# Designing a minibinder for tubulin-specific chaperone A

How does a small protein grip a surface crowded with charge? On tubulin-specific chaperone A, the site in question is a helical face where lysines, arginines and glutamates surround a few nonpolar side chains. Water solvates charged groups well, so a binder must compensate for any that it covers.

Target sequence: MADPRVKELKIKTGVVKRLVKERESYEKEAEQHATKVEKMKAEGGDEYVIRKAVEVLQETRQMVPDCTRRLQQAVDDLSRLTESSEKDLAETEEFQTARTQLTTAQAALKA

Starting binder: SLRREFLAEYEKYRRLLQEAAGDPRALNIAVDRGVDVLAELLERAVAEEDENFEEFLELIDEFDELIERIRNA

Modelled complex:
């Protein structure tokens, strides 16, 4: 009978991987939008259009800390699963992939 | 069936993602809700020993790829 923790490792690894990419995407989007807002200001753009663009920028920036919080929780969940599974599952591909993804996610969180 | 339920939620959120293109707030909401719902169905697939678990994982990968395409468009 297949160990349900193997499937759980797959699920939680996928969650961590997605949140790393999601956070990175929000950071890129915020940076690109901030550059556009600064260009609009430098070129004397319409004040109403600039204000709306700043509102969108601020909403995007708030996604980074929200995503960071979710990523930390997902990392904690996957870490607990790997710690409880290591004795039995250390040689499975799913466990090794989870450990690799944890290393990537923890590095992202330290940056 | 769990498979029918998964496919229905998958199609619902796939459509919402596409409709949210160009709207960062709507896109973020659709991503978070879709991920939560599909993850819960994956957990049920494990608990029920559903034979479609691998199909559901493949659909999750496609869902993630769609998200990336919309964000990078």
């Amino acid at each position: 009978m297949a160990d349900p923790r193997v499937k759980e490792l797959k699920i939680k690894t996928g969650v961590v991987k997605r949140l790393v990419k999601e956070r990175e995407s929000y950071e890129k989007e915020a940076e690109q939008h901030a550059t556009k807002v600064e260009k609009m200001k430098a070129e004397g753009g319409d004040e109403y259009v600039i204000r709306k663009a700043v509102e969108v920028l601020q909403e995007t920036r708030q996604m980074v800390p929200d995503c960071t919080r979710r990523l930390q929780q997902a990392v904690d969940d996957l870490s607990r699963l790997t710690e409880s599974s290591e004795k039995d599952l250390a040689e499975t591909e799913e466990f090794q992939t989870a450990r690799t993804q944890l290393t990537t996610a923890q590095a992202a969180l330290k940056a | 069936s769990l498979r029918r339920e998964f496919l229905a939620e998958y199609e619902k959120y796939r459509r919402l993602l596409q409709e949210a293109a160009g709207d960062p707030r709507a896109l973020n909401i659709a991503v978070d809700r879709g991920v939560d719902v599909l993850a819960e169905l994956l957990e049920r697939a494990v608990a029920e020993e559903d034979e479609n678990f691998e199909e559901f994982l493949e659909l999750i990968d496609e869902f993630d790829e769609l998200i990336e395409r919309i964000r990078n468009a």

All structures and outcomes here are predicted by a computational model, not measured in an assay. Each variant is made from, and compared with, the best binder so far, called the incumbent. Substitutions are always in the binder.

## 1. Positions 53 and 71

Problem: On binder helix 3, Phe53 rests against target Lys7 and Ile11, while Arg71 contacts and hydrogen-bonds to target Tyr26. What follows from changing phenylalanine 53 to asparagine and arginine 71 to glutamate?

Solution: The variant is far inferior by the score, and the model cannot place it reliably. Lost nonpolar contact or reversed charge could be responsible; the pair does not separate them.

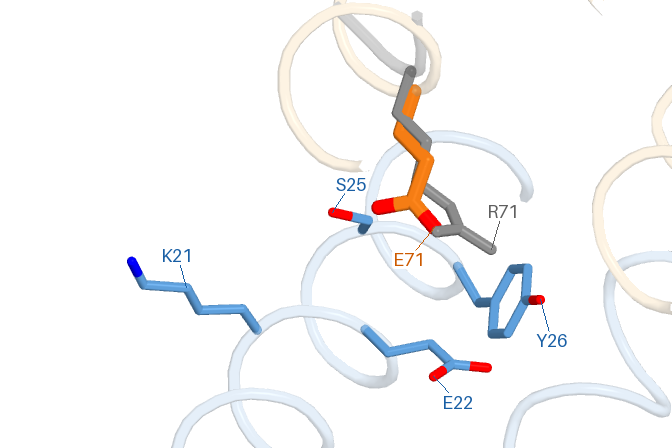
Arginine 71 to glutamate is overlaid on the earlier pose, with the old side chain gray, the new one orange, and target Lys21, Glu22, Ser25 and Tyr26 blue. In every panel, a dashed line is a polar contact in that particular model; only those that persist from model to model count as bonds in the text.

## 2. Position 35

Problem: Val35, on binder helix 2, lies against target Arg18. How does valine 35 to histidine fare?

Solution: The modelled interface improves greatly, making this the incumbent. His35 keeps the contact and adds a hydrogen bond to target Glu22, while nearby bonds rearrange, with binder Asn28 switching from target Tyr26 to Glu29. A ring that can both pack and hydrogen-bond probably suits this charged patch.

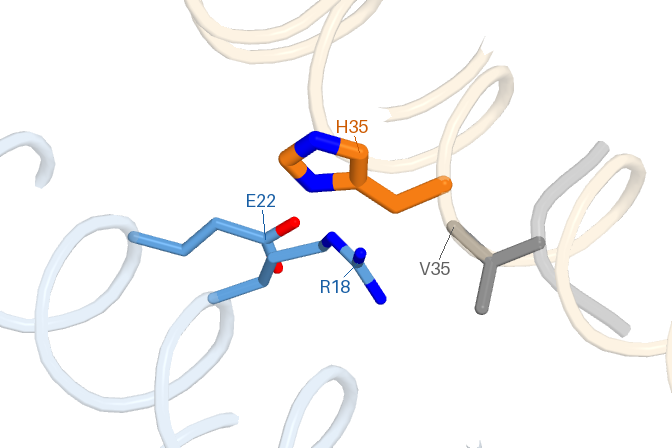
Valine 35 to histidine is shown with target Arg18 and Glu22.

## 3. Positions 51 and 60

Problem: Glu51, in a binder loop, has no lasting target contact, and Ile60 on helix 3 only grazes target Arg18. What comes of glutamate 51 to proline with isoleucine 60 to valine?

Solution: The pair is superior by the score, and both are carried forward. The contacts explain little: neither residue gains one, although binder Val46 now meets target Glu8. Proline may stiffen the loop, but neither substitution can be credited alone.

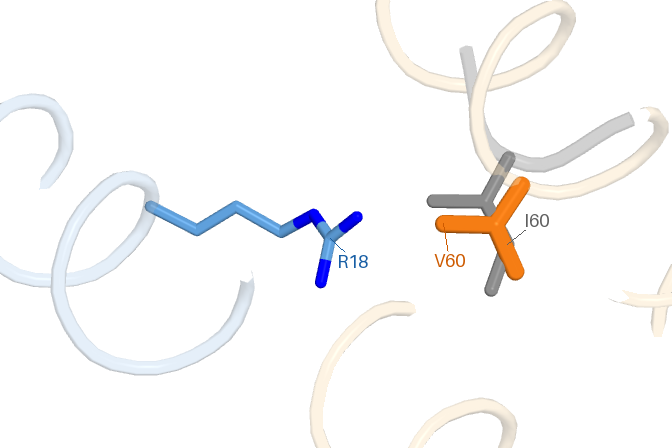
Isoleucine 60 to valine appears beside target Arg18.

## 4. Position 60

Problem: Binder Val60 sits just within reach of target Arg18. What does valine 60 to lysine do?

Solution: It is predicted to destabilize the complex severely, and no trustworthy binding arrangement emerges. Repulsion between the lysine and the target's arginine is a plausible cause.

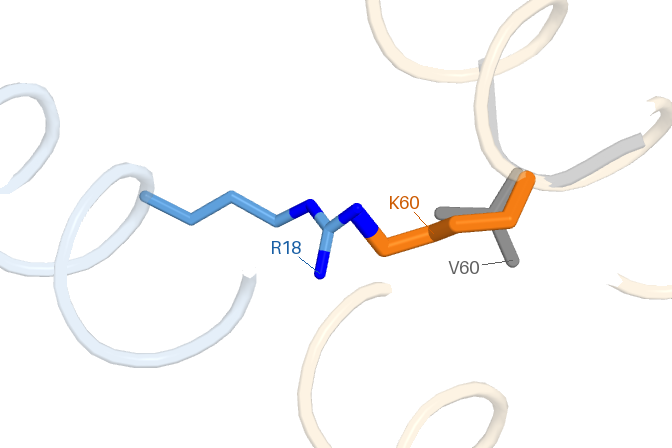
Valine 60 to lysine is overlaid on the earlier pose near target Arg18.

## 5. Position 60

Problem: At the same marginal contact with target Arg18, what about an uncharged substitution, valine 60 to asparagine?

Solution: The modelled interface deteriorates, so valine stays. Asn60 finds no steady partner. Binder His35 gains a hydrogen bond to target Arg18, but helix 2 loses interactions with target Glu22, Tyr26 and Glu29. A compact nonpolar residue here may help seat the helices.

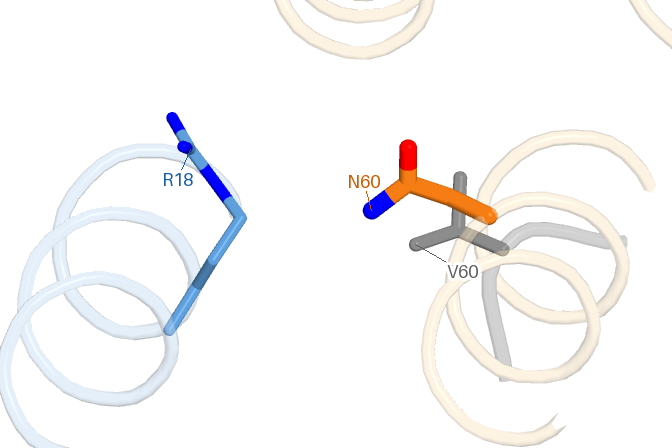
Valine 60 to asparagine is drawn with target Arg18.

## 6. Positions 53 and 64

Problem: Binder Phe53 touches target Lys7 and Ile11, and Asp64, also on helix 3, forms a salt bridge with target Arg18. How do phenylalanine 53 to methionine and aspartate 64 to arginine perform together?

Solution: They are predicted to weaken binding sharply, leaving the binder's placement uncertain. Replacing an ion pair with two facing arginines is a likely cost, though losing the aromatic ring may also matter.

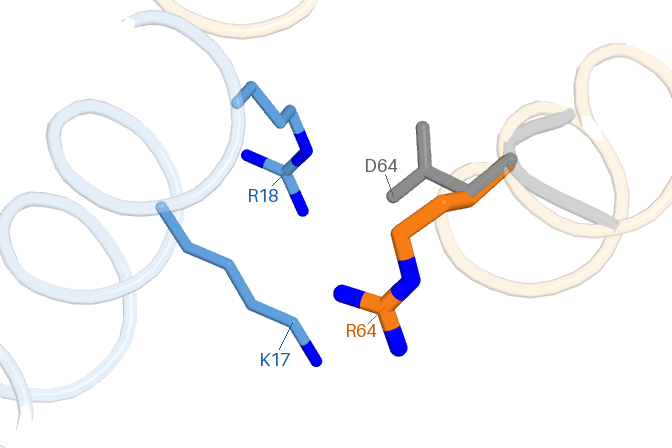
Aspartate 64 to arginine is overlaid on the earlier pose beside target Lys17 and Arg18.

## 7. Position 53

Problem: The binder's ring against target Lys7 and Ile11 now changes alone. What is the effect of phenylalanine 53 to lysine?

Solution: By the score, this variant is far inferior, and the model settles on no convincing complex. Lysine presumably covers the target's isoleucine poorly while bringing positive charge near target Lys7 and Lys10.

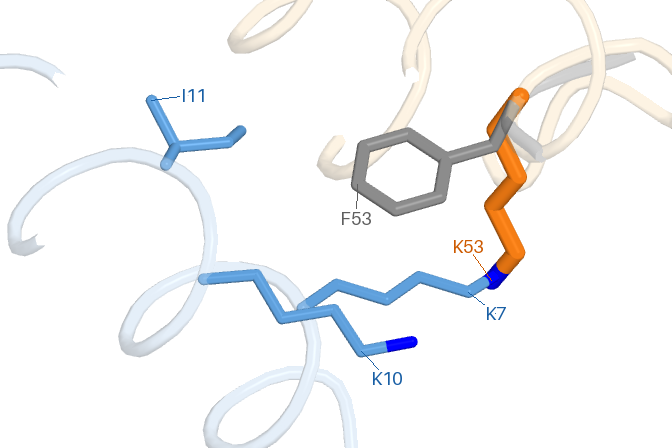
Phenylalanine 53 to lysine is overlaid on the earlier pose with target Lys7, Lys10 and Ile11.

## 8. Position 32

Problem: Asp32, on binder helix 2, hydrogen-bonds to target Tyr26 and pairs with target Arg70. Where does aspartate 32 to valine lead?

Solution: The score is essentially unchanged, and the incumbent stays. Valine only brushes those partners, and binder Arg71 loses a hydrogen bond to target Ser25. The aspartate's bonds may do little more than repay the cost of shedding water.

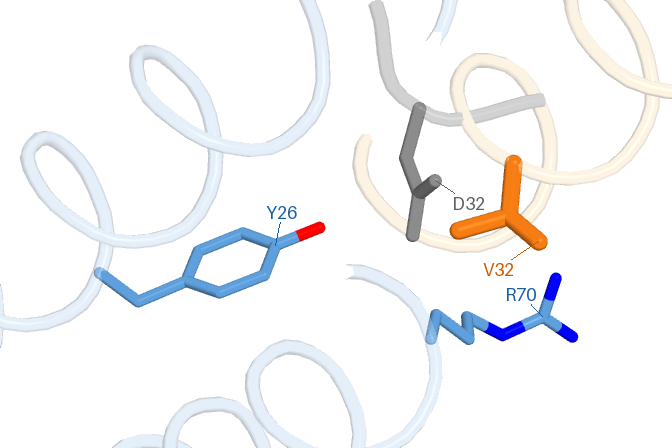
Aspartate 32 to valine is shown with target Tyr26 and Arg70.

## 9. Position 28

Problem: Asn28, on binder helix 2, leans on target Tyr26 and hydrogen-bonds to target Glu29. What happens with asparagine 28 to aspartate?

Solution: The modelled interface deteriorates badly. The binder shifts, and Asp28 holds no steady contact. Although similar in shape, aspartate replaces a hydrogen-bond donor with a negative charge, which the target's glutamate probably repels.

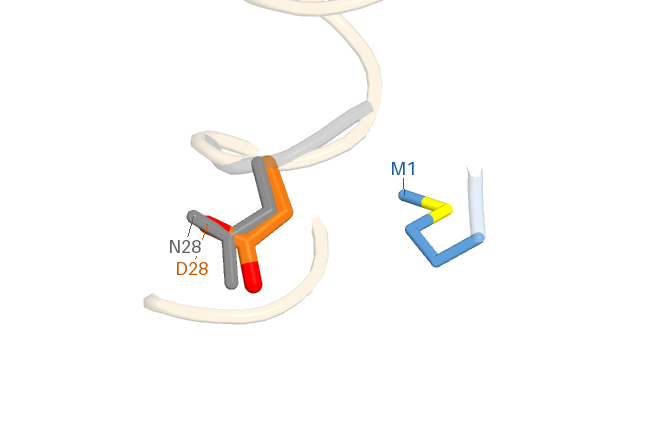
Asparagine 28 to aspartate appears near target Met1, with the old binder overlaid on the new pose.

## 10. Positions 25 and 31

Problem: On binder helix 2, Arg25 forms a salt bridge with target Glu59, and Val31 touches target Glu22. What results from arginine 25 to aspartate plus valine 31 to isoleucine?

Solution: The complex is predicted to be strongly destabilized, with no dependable placement. Aspartate may repel the former partner, or isoleucine may crowd the interface; their shares are unknown.

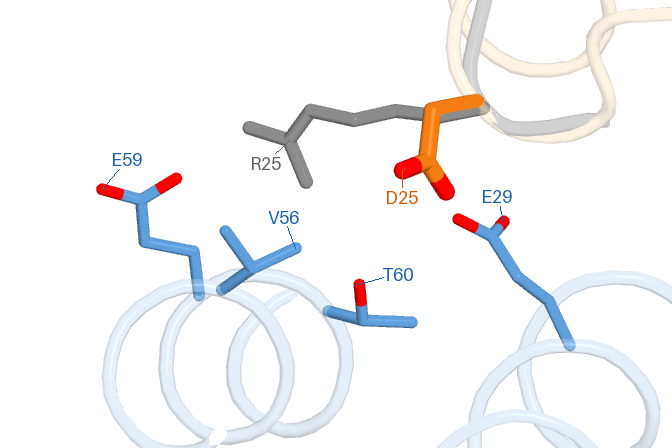
Arginine 25 to aspartate is overlaid on the earlier pose among target Glu29, Val56, Glu59 and Thr60.

## 11. Position 39

Problem: Ala39, on binder helix 2, scarcely reaches target Ile11 and Val15. How does alanine 39 to glutamate compare?

Solution: It is predicted to strengthen binding and becomes the incumbent. Glu39 lies against target Val15 and Arg18 and forms a salt bridge with the latter, although binder Asp32 loses its bond to target Tyr26. The longer side chain seems to supply both packing and a complementary charge.

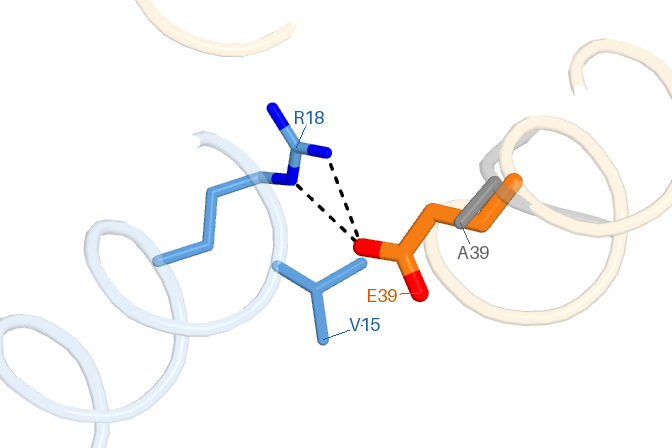
Alanine 39 to glutamate is drawn with target Val15 and Arg18.

## 12. Position 71

Problem: In the incumbent, binder Arg71 makes a salt bridge to target Glu22 and a hydrogen bond to target Ser25. What does arginine 71 to lysine change?

Solution: The variant is inferior by the score. Lysine keeps the hydrogen bond but drops the salt bridge. Binder His35 also stops packing against target Glu22, while binder Asp32 regains its bond to target Tyr26. Arginine's broad tip probably serves two partners more easily.

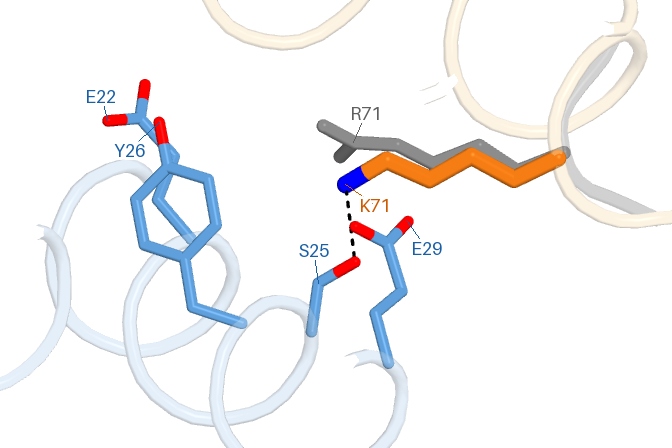
Arginine 71 to lysine appears with target Glu22, Ser25, Tyr26 and Glu29.

## 13. Positions 35 and 39

Problem: Binder His35 contacts target Arg18 and Glu22, while binder Glu39 engages target Val15 and Arg18. What of histidine 35 to asparagine with glutamate 39 to isoleucine?

Solution: Predicted binding weakens greatly. Asn35 still touches target Arg18 and hydrogen-bonds to Glu22, and Ile39 meets target Ile11 and Val15. However, the salt bridge from position 39 disappears, along with hydrogen bonds from binder Asn28 and Arg71. These losses may outweigh the new contacts, but neither substitution is isolated.

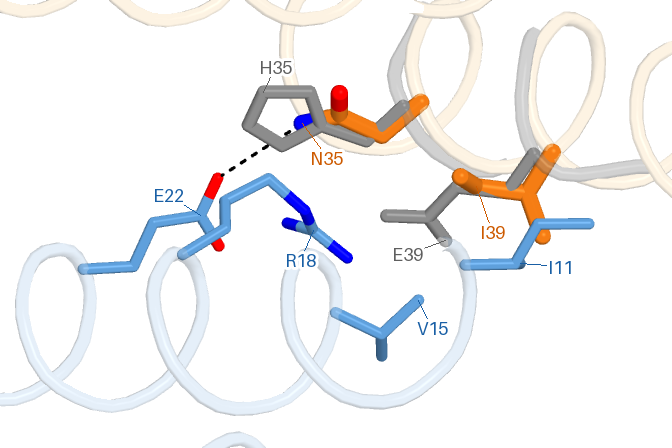
Histidine 35 to asparagine and glutamate 39 to isoleucine are shown with target Ile11, Val15, Arg18 and Glu22.

## 14. Position 43

Problem: Glu43, on binder helix 2, touches target Ile11 and pairs with target Lys12, yet sits near the like charge of target Glu8. How does glutamate 43 to tryptophan fare?

Solution: It scores about level with the incumbent and is not kept. Tryptophan spreads across all three target residues. Added packing and relief from repulsion may offset the lost salt bridge.

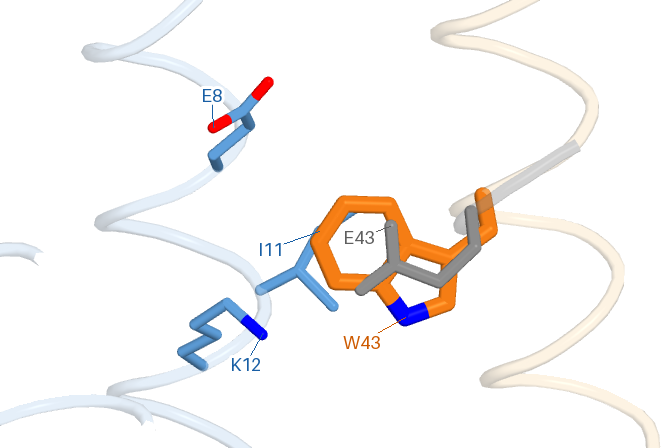
Glutamate 43 to tryptophan is drawn with target Glu8, Ile11 and Lys12.

## 15. Position 43

Problem: Binder Glu43 remains amid target Glu8, Ile11 and Lys12. What if it is shortened, from glutamate 43 to aspartate?

Solution: Predicted binding hardly changes, and glutamate stays. Aspartate merely skims target Ile11, giving up both the attraction and the repulsion, which perhaps roughly cancel.

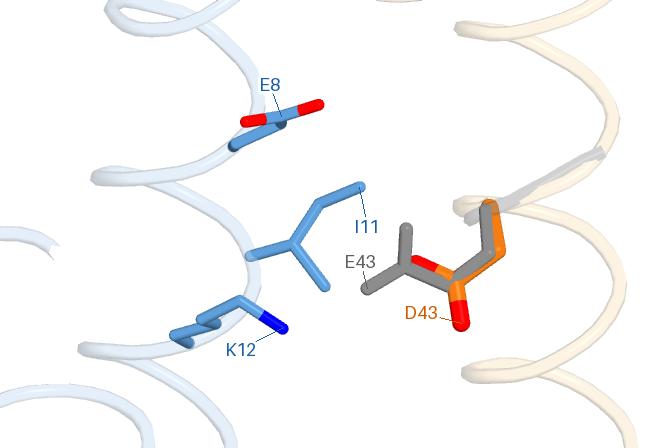
Glutamate 43 to aspartate appears beside target Glu8, Ile11 and Lys12.

## 16. Position 24

Problem: Pro24, early in binder helix 2, makes glancing contact with target Glu29. What does proline 24 to lysine bring?

Solution: The score shows no real difference, so proline remains. Lysine rests against the glutamate without forming a salt bridge, and such a peripheral contact probably adds little.

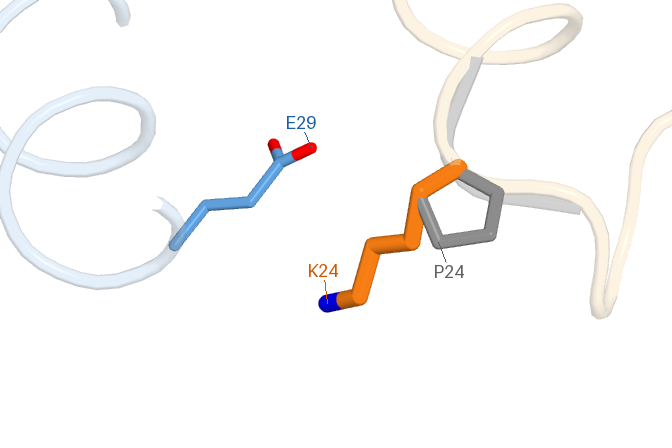
Proline 24 to lysine is shown with target Glu29.

## 17. Position 53

Problem: Binder Phe53 still covers target Lys7 and Ile11. What follows from phenylalanine 53 to proline?

Solution: The substitution is predicted to destabilize the complex greatly. Proline touches the same residues, but other contacts reshuffle: binder Val46 and Leu57 now meet target Ile11, while binder Glu39 loses its packing against target Arg18. The small ring may fill the space poorly or distort helix 3.

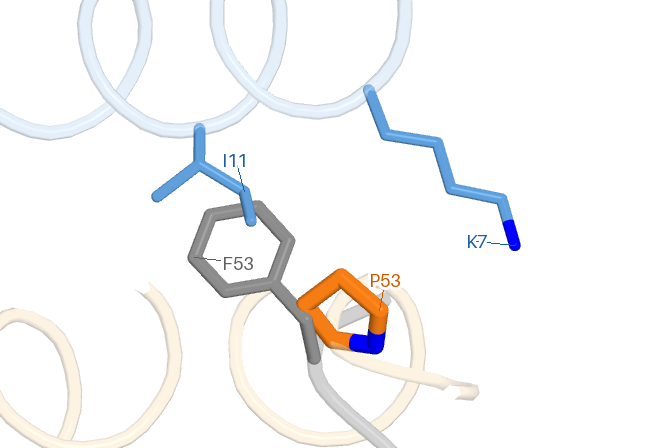
Phenylalanine 53 to proline appears with target Lys7 and Ile11, with the old binder overlaid on the new pose.

## 18. Position 39

Problem: Binder Glu39 contacts target Val15 and forms an ion pair with target Arg18. What is the effect of glutamate 39 to arginine?

Solution: The modelled interface deteriorates. Arg39 retains only the valine contact, and amid other rearrangements binder Arg71 loses its salt bridge to target Glu22. A positive charge is probably a poor neighbor for target Arg18.

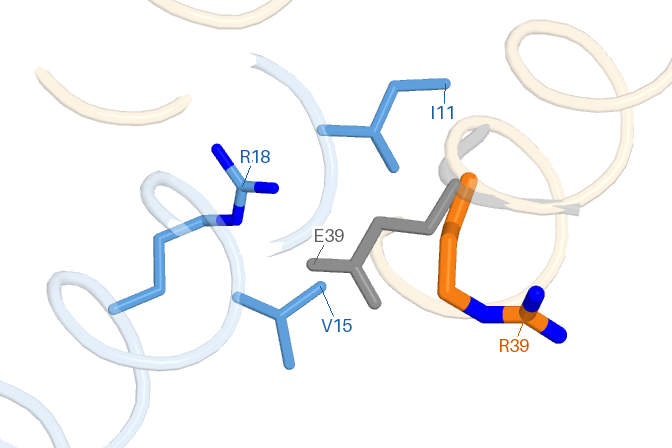
Glutamate 39 to arginine is drawn with target Ile11, Val15 and Arg18.

## What the target asks of a binder

The best design is variant 11, far superior to the start by the score. It carries valine 35 to histidine, alanine 39 to glutamate, glutamate 51 to proline and isoleucine 60 to valine.

Final sequence: SLRREFLAEYEKYRRLLQEAAGDPRALNIAVDRGHDVLEELLERAVAEEDPNFEEFLELVDEFDELIERIRNA

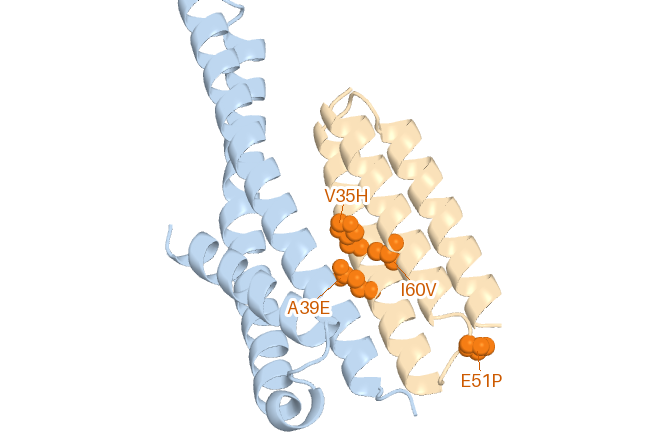
The whole final complex shows the target in pale blue and the binder in pale orange, with side chains that differ from the start as orange spheres.

At the center of the site, the predictions favor surrounding target Arg18 with histidine at binder position 35 and glutamate at 39, alongside the retained Asp64. At one end, they favor phenylalanine at binder position 53, covering target Lys7 and Ile11. At the other, they favor a neutral hydrogen-bond donor, binder Asn28, facing target Glu29, and binder Arg71 spanning target Glu22 and Ser25. Keeping the salt bridges of binder Arg25 and Asp64 looks prudent, although each is changed only alongside another substitution.

Binder position 60 appears to prefer a small nonpolar side chain, whereas 24, 32 and 43 tolerate the replacements tried. The predictions argue against positive charge at 39, 53 or 60, negative charge at 28, proline at 53, and treating lysine as interchangeable with arginine at 71.